# Replacements in a nanobody modelled against a DUF1403 family protein

The target was a DUF1403 family protein from Hyphomicrobiales, possibly a single domain of it.

Target sequence: MARAAQESYALAAELSRRSNILLSVAPKLRAKKAARVVDLLLADDCVSAPGAATSAGLSDRATRRLFDRLMALGAVRELSGRGNFRLYGL

Starting nanobody (VHH), numbered sequentially along the chain: QVQLQESGGGLVEAGGSLRLSCLGSGLTSSNWDIGWFRQAPGKEREFVASIRLSDGSTNYADSVKGRFTISRDNAKNTVYLQMSSLKPEDTAVYYCAGTNDYVRVVWGQGTQVTVSS

A model of the two together, with the target as the first chain:
């Protein structure tokens, strides 16, 4: 019980830290359309790459570049394996 | 609106088997991807397996390949995860998730799987 509670607290703290990283980098993103993706990530546990592209009005290529950039900045993680089911989250 | 409901979780001994079900309601097309994810206490949610409903193609995490099989029954709007050779490390809450090209990810409520040694 105590060990599991400690692990859950540590994860919650890490997720809060990732949210703060995302918020700190959001103003540095060039396009207004990138702000929509940031909003989706903050509102949902995760987003699919196609869903984010459609919602933000981005091309598939621009969406991949954005998520690659966000991953490089440590703000998001790729949650799914390789394949068509591409999910990203904090 | 699409809703997903998991069932089939429980307590099982190591080496045993379970079949999880994900019942989808409101699936109005066959272009959905449905997947299973799991989250152990204090760990991050991780991908397990997925299936594309349009053509039945599947994907698996390396940690479950050869032990888990995802399948579908389109007539029942249900996706299954057959889990075999279960290990204590498979203990987690298992979540069903669905998406398509236009929809945010839909999550079920989760079903607990506990593998005792």

All structures and binding outcomes described here were predicted by computation, and none was measured in an experiment.

## R52Y/T99Y

The R52Y/T99Y design was predicted to bind worse than its parent, the starting nanobody. In the parent, R52 in CDR2 lay against target N84, while T99 in CDR3 hydrogen-bonded to target S48 and touched target F85. The variant could not be placed reliably. Tyrosine may have been too bulky at position 99, although the loss of arginine could also have been responsible.

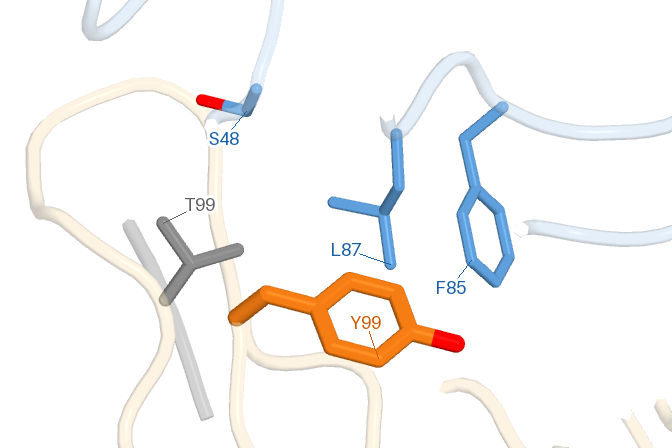
T99Y beside target S48, F85 and L87, with the old side chain in gray, the new one in orange and target residues in blue. These views use one predicted model apiece and draw its polar contacts as dashes; the text follows the consensus of the predictions, so the two can differ.

## R52M/D101Y

R52M/D101Y came out behind the parent in the prediction. Methionine removed the charge and hydrogen-bonding groups of R52, next to target N84. Tyrosine replaced the short CDR3 residue D101, which had rested on target P50 and formed a backbone hydrogen bond with target T54. With no dependable binding pose, the two effects could not be separated.

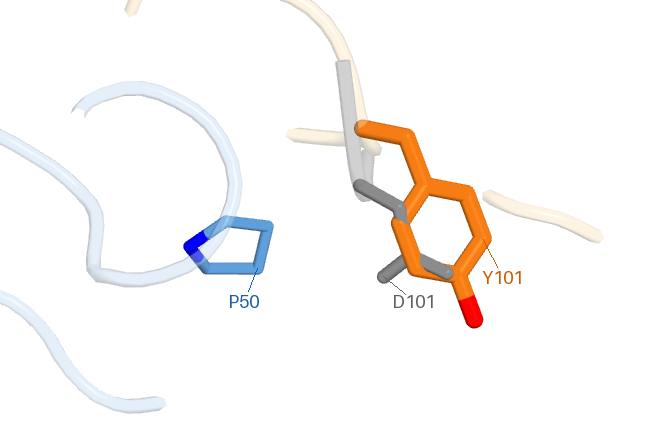
D101Y beside target P50.

## D101L/Y102F

Together, D101L and Y102F were predicted to be harmful. Both lay in CDR3, facing the target helix that carries P50 and T54. Leucine removed the acid at 101, and phenylalanine removed the hydroxyl from a ring that had packed against target T54. The pose became uncertain, perhaps because this part of the loop needed some polarity.

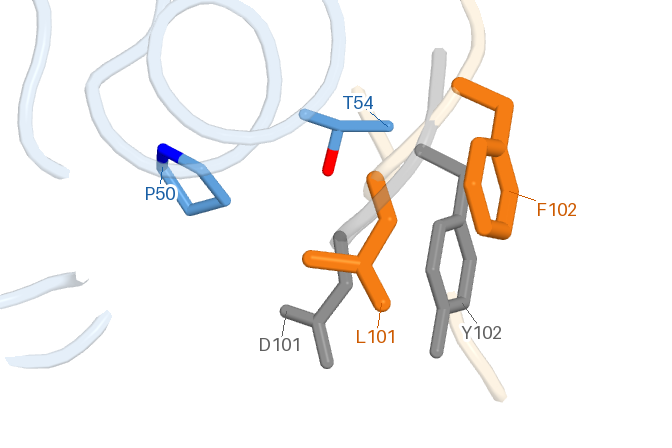
D101L/Y102F beside target P50 and T54.

## N100S/Y102H

The N100S/Y102H pair was predicted to be harmless, finishing about level with the parent, which was retained. N100 in CDR3 had only grazed target S48 and P50, and serine still grazed P50. Histidine touched target T54 more lightly than tyrosine had. These contacts appeared peripheral enough to accept smaller polar side chains.

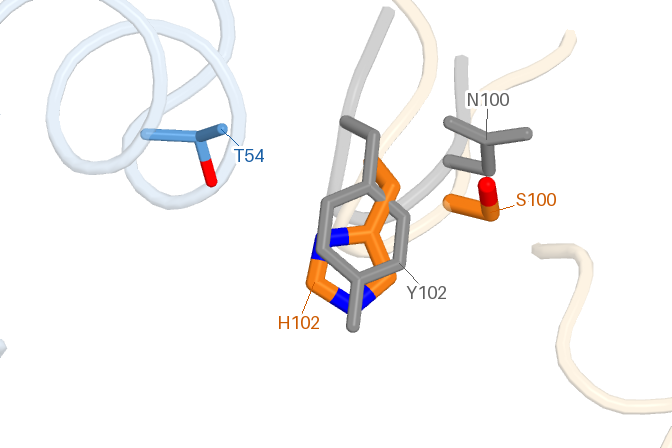
N100S/Y102H beside target T54.

## S50I/T58W

With S50I/T58W in CDR2, the nanobody was predicted to bind far better, and this design became the parent. Isoleucine packed on target F85 as serine had, but offered the aromatic ring a larger nonpolar surface. T58 had made no lasting contact, and tryptophan only brushed F85.

Nearby, binder R52 gained contact with target F85 and a hydrogen bond to the backbone of target N84. Binder F47 shifted from target G81 to L79, while binder T99 and V105 lost their packing on target F85 and S48, respectively. A better fit around F85 was a plausible explanation, but neither replacement was tested alone.

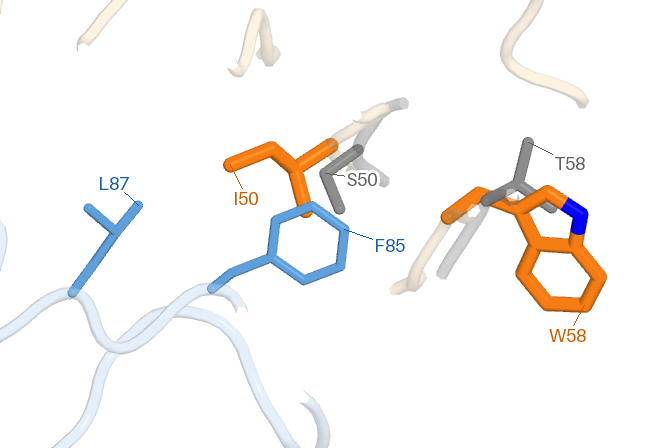
S50I/T58W beside target F85 and L87.

## I50S/Y102D

I50S/Y102D fell far behind the new parent in the prediction. Serine still touched target F85, but binder R52 lost both that ring and its hydrogen bond to target N84, and binder F47 left target L79. Aspartate at 102 gave up the light contact with target T54. Gains elsewhere, including a hydrogen bond from binder S57 to target N84, did not compensate. The pattern suggested that I50 helped to seat its neighbours.

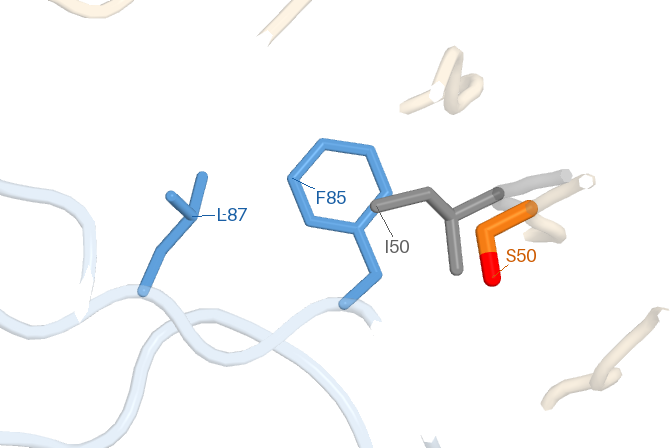
I50S beside target F85 and L87.

## I50S/Y102P

Combining I50S with Y102P was also predicted to be very harmful, and no trustworthy pose emerged. Serine again reduced the nonpolar surface available to target F85. Y102 had only brushed target T54, but proline restricts the backbone and may have distorted CDR3. The shared reversion at 50 prevented any separate judgement of the proline.

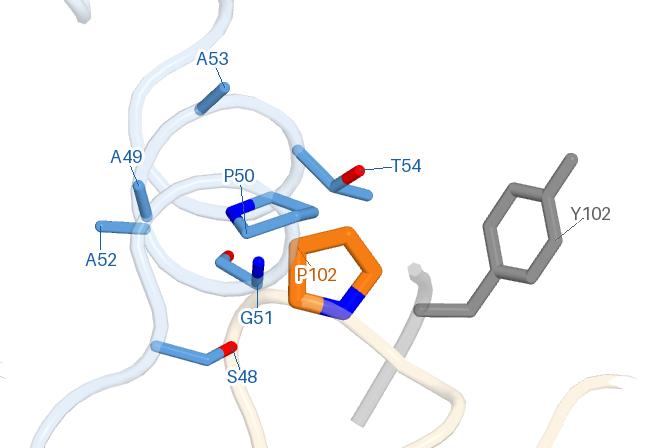
Y102P, laid onto the parent's pose, beside target S48 through T54.

## D101T/V105R

Predicted binding was far worse for D101T/V105R, which had no well-defined pose. Threonine put a branched, neutral side chain where D101 had met target P50 and T54. Arginine put a long, charged one where V105 in CDR3 had packed on target C46, a contact that probably suited a compact nonpolar residue better.

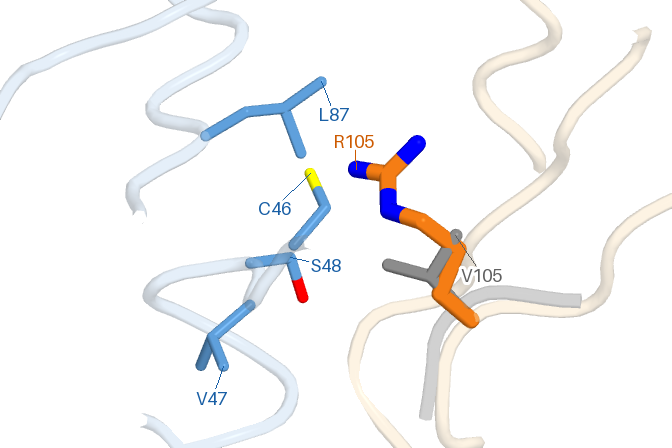
V105R, laid onto the parent's pose, beside target C46, V47, S48 and L87.

## T99Y/N100L

The T99Y/N100L design came out far behind in the prediction. T99 had packed against and hydrogen-bonded to target S48, whereas N100 had only skimmed target S48 and G51. The variant's position on the target was unresolved. As in the earlier T99Y design, crowding by the ring was possible, but the accompanying replacement obscured the cause.

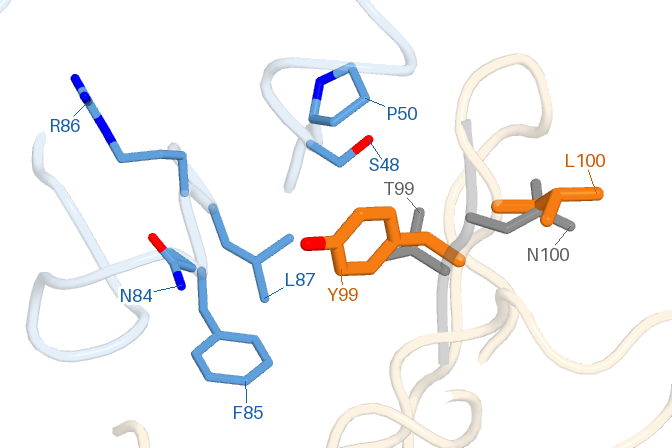
T99Y/N100L beside target S48, P50 and N84 through L87.

## R52S/W58T

R52S/W58T was predicted to bind much worse, and yielded no reliable pose. Serine was probably too short to reproduce the packing of R52 on target N84 and F85 or its hydrogen bond to the N84 backbone. Restoring threonine at 58 also removed the large ring at the edge of target F85, so CDR2 lost bulk at both positions.

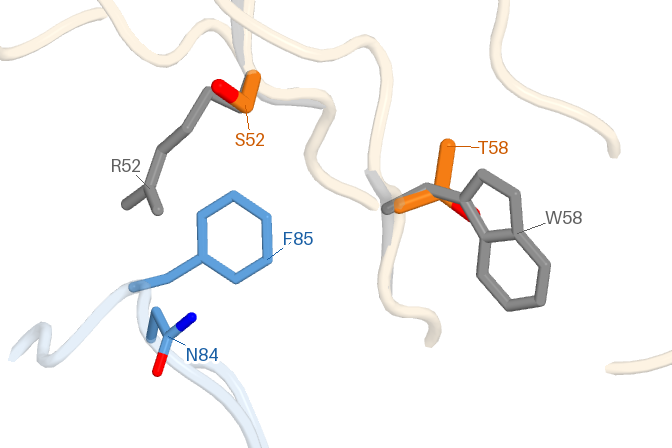
R52S/W58T, laid onto the parent's pose, beside target N84 and F85.

## S57M/N100Q

The prediction placed S57M/N100Q far behind the parent. S57 in CDR2 had made only glancing contact with target F85, as had N100 with target S48 and G51. Both replacements lengthened the side chain, and the variant could not be positioned with confidence. Such faint original contacts did not explain so large a loss.

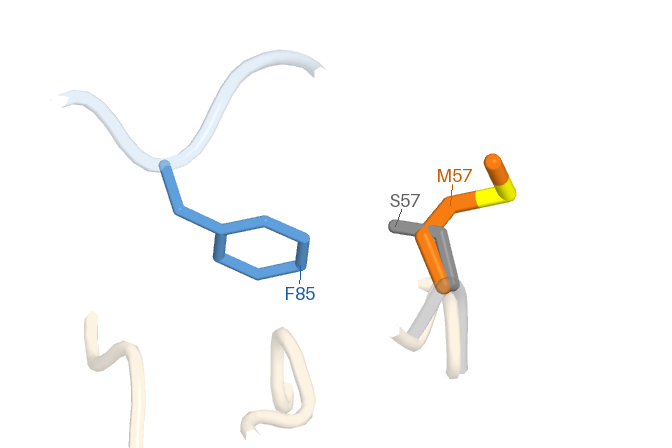
S57M, laid onto the parent's pose, beside target F85.

## D33E/I51F

Introducing D33E/I51F was predicted to be strongly harmful. D33 in CDR1 had packed on target F85, and I51 in CDR2 had just reached the same ring. No credible pose was found with the larger residues. They may have crowded F85, or, since position 51 usually points into a nanobody's core, phenylalanine may have displaced CDR2.

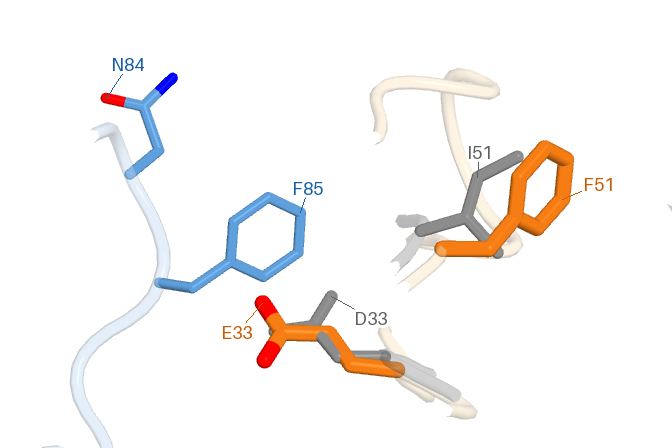
D33E/I51F beside target N84 and F85.

## R52I/T99V

The R52I/T99V design was predicted to bind far worse, with its pose left uncertain. Isoleucine lacked the groups with which arginine could bond to the backbone of target N84. Valine kept the shape of threonine but not its hydroxyl, beside the hydrogen bond to target S48. Losing polarity at either site could have accounted for the result.

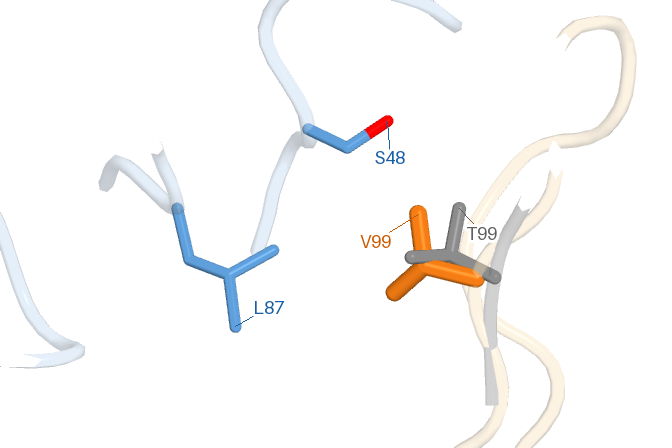
T99V, laid onto the parent's pose, beside target S48 and L87.

## D101E/R104V

D101E/R104V came out ahead in the prediction and became the parent. Glutamate kept the backbone hydrogen bond with target T54 but no longer packed on P50. The contacts changed more at CDR3 position 104, where arginine had formed a salt bridge with target D44. Valine instead packed on target L40, V47 and G51, and its main chain hydrogen-bonded to that of target S48.

A small nonpolar side chain apparently suited this patch and let the backbones pair, although E101 may have contributed. Elsewhere, binder I50 reached target L87, binder F37 moved from L87 to target C46, and W58 gained a backbone hydrogen bond with target R82. Binder T99 lost its hydrogen bond to target S48, and binder N59 left target F85.

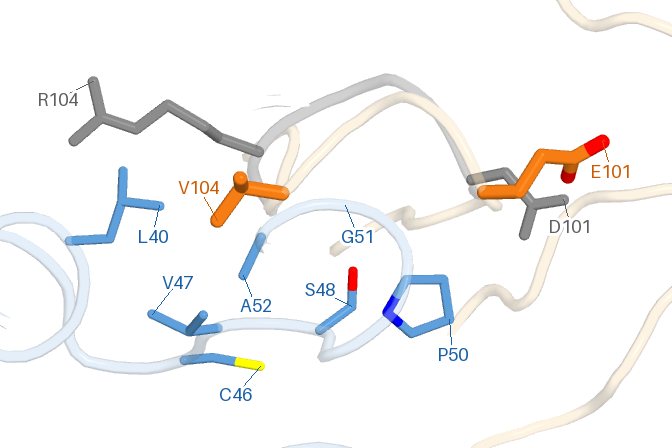
D101E/R104V beside target L40, C46, V47, S48, P50 and G51.

## N59F/Y102A

Relative to this parent, N59F/Y102A was predicted to be very harmful. N59 in CDR2 had hydrogen-bonded to the backbone of target S80 and lain against target R82. Phenylalanine packed on target S80, G81 and F85 but could not supply that bond, while alanine at 102 lost touch with target G51 and T54. The backbone hydrogen bonds of binder W58 and V103 also disappeared, as did the contact between I50 and target L87. The new packing seemed a poor exchange for these interactions.

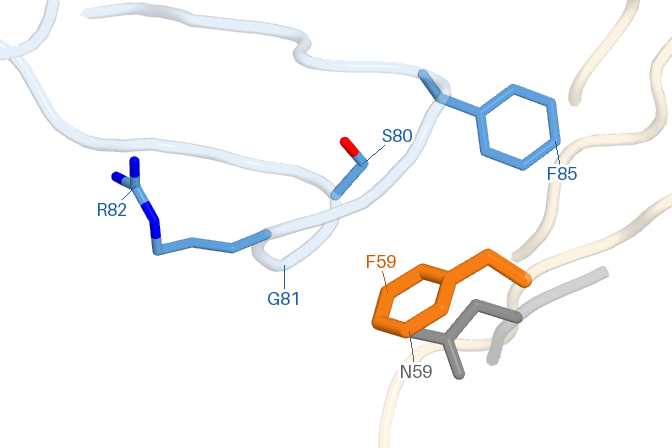
N59F beside target S80, G81, R82 and F85.

## I50S/V104R

The double reversion I50S/V104R was predicted to bind far worse and gave no convincing pose. It removed the isoleucine lying on target F85 and L87, along with the valine lying on target L40, V47 and G51. The result was consistent with a need for nonpolar packing at these patches, without showing which mattered more.

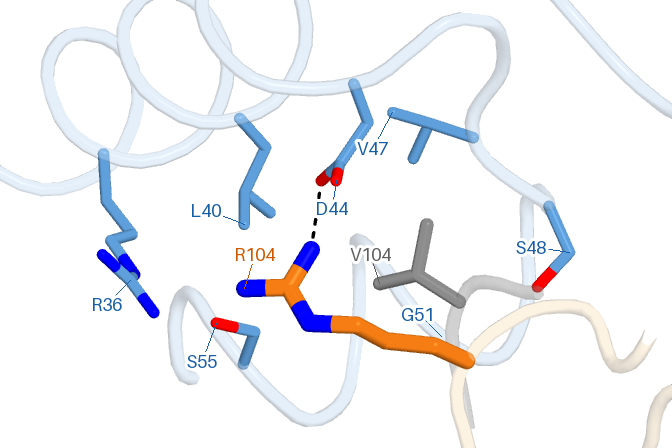
V104R beside target R36, L40, D44, V47, S48, G51 and S55.

## W58R/V105G

W58R/V105G finished far behind the parent in the prediction. Arginine at 58 made no persistent contact, and the backbone hydrogen bond with target R82 was lost. Binder K65 also came near R82, bringing like charges together. V105 had packed on target D44, whereas glycine only grazed target C46 and may have loosened CDR3. Binder R45 and W107 gained contact with target D45, but binder F37, I50 and V103 lost interactions with target C46, L87 and S48, respectively.

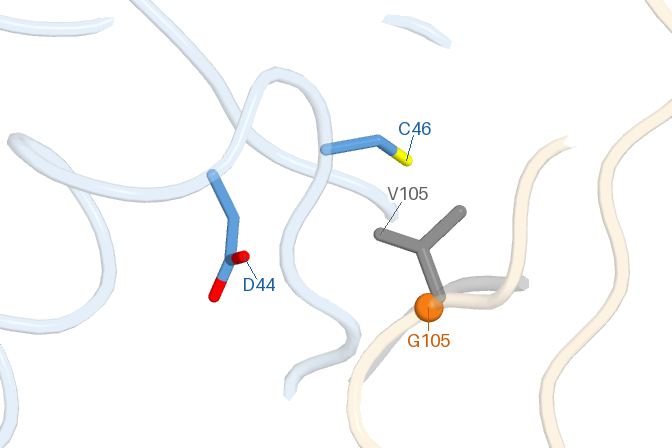
V105G beside target D44 and C46.

## Y102E/V103L

For Y102E/V103L, predicted binding was much worse and the pose was undetermined. Y102 had lightly touched target G51 and T54, and V103 had formed a backbone hydrogen bond with target S48. Leucine could in principle keep that bond, so the contacts offered no direct explanation. An added charge beside binder E101, or the loss of valine's preference for an extended backbone, may have unsettled the loop.

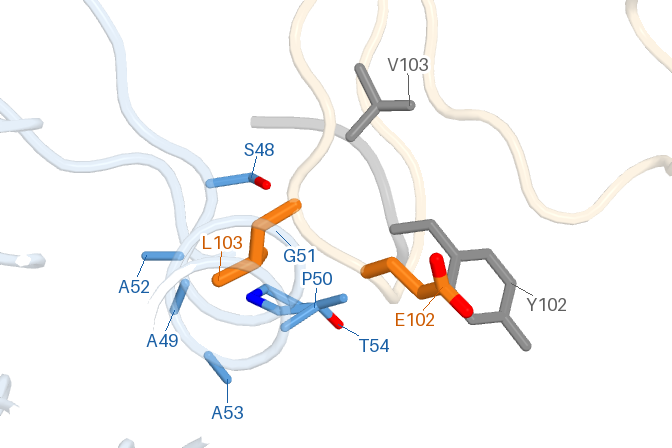
Y102E/V103L, laid onto the parent's pose, beside target S48 through T54.

## R52K/Y102F

The R52K/Y102F design was predicted to bind worse, and the parent was kept. Lysine preserved the hydrogen bond to the backbone of target N84 and packed on target N84 and F85. Phenylalanine brushed target G51 and T54 just as tyrosine had. These nearly unchanged contacts did not account for the decline.

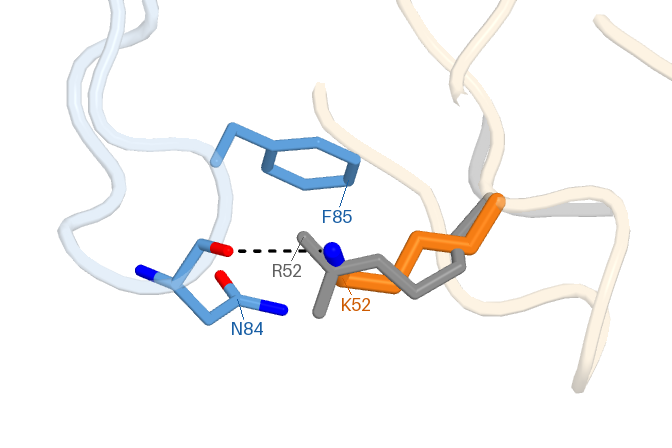
R52K beside target N84 and F85.

## The resulting design and the target's preferences

The best design overall carried S50I/T58W/D101E/R104V. It was predicted to bind far better than the starting nanobody, although its modelled interface was only moderately certain.

Final sequence: QVQLQESGGGLVEAGGSLRLSCLGSGLTSSNWDIGWFRQAPGKEREFVAIIRLSDGSWNYADSVKGRFTISRDNAKNTVYLQMSSLKPEDTAVYYCAGTNEYVVVVWGQGTQVTVSS

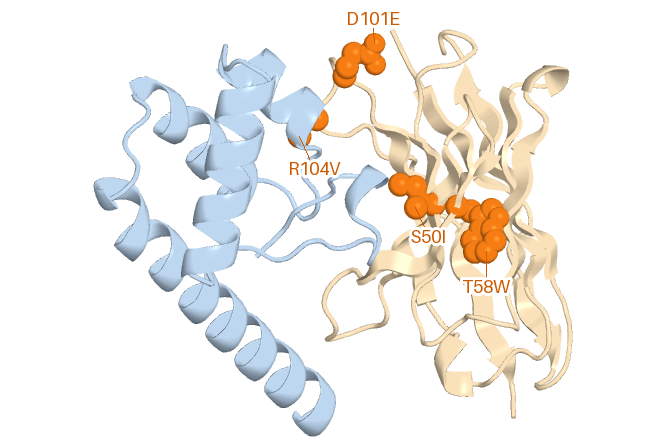
The whole final complex, with the target in pale blue, the binder in pale orange and side chains that differ from the start as orange spheres.

Because replacements were always paired, the preferences at individual positions remained inferences. Around target F85 and L87, the predictions favored a nonpolar isoleucine at binder position 50, flanked by the short D33 and by R52, which reached the target N84 backbone. They also favored W58 and a hydrogen-bonding asparagine at 59 along target S80 to R82.

At target L40, V47 and G51, the predictions favored a compact nonpolar valine at binder 104, even at the cost of a salt bridge. Binder V103 and V104 made backbone hydrogen bonds with target S48, supported by the small T99 and V105 and an acidic residue at 101 beside target T54. The framework, never varied, supplied salt bridges from binder E44 to target R18 and R77 and from binder R45 to target D45. It also placed binder F37 and W107 on target C46, and F47 on target L79 and S80.

The predictions disfavored designs that returned binder position 50 to serine, replaced R52 or W58, put aromatic bulk at 51, 59 or 99, or removed the acid at 101. Designs with arginine or glycine at 105, or an acid, alanine, proline or phenylalanine at 102, likewise fell behind. Only the small polar pair of S100 and H102 was predicted to make little difference, and only on the starting nanobody.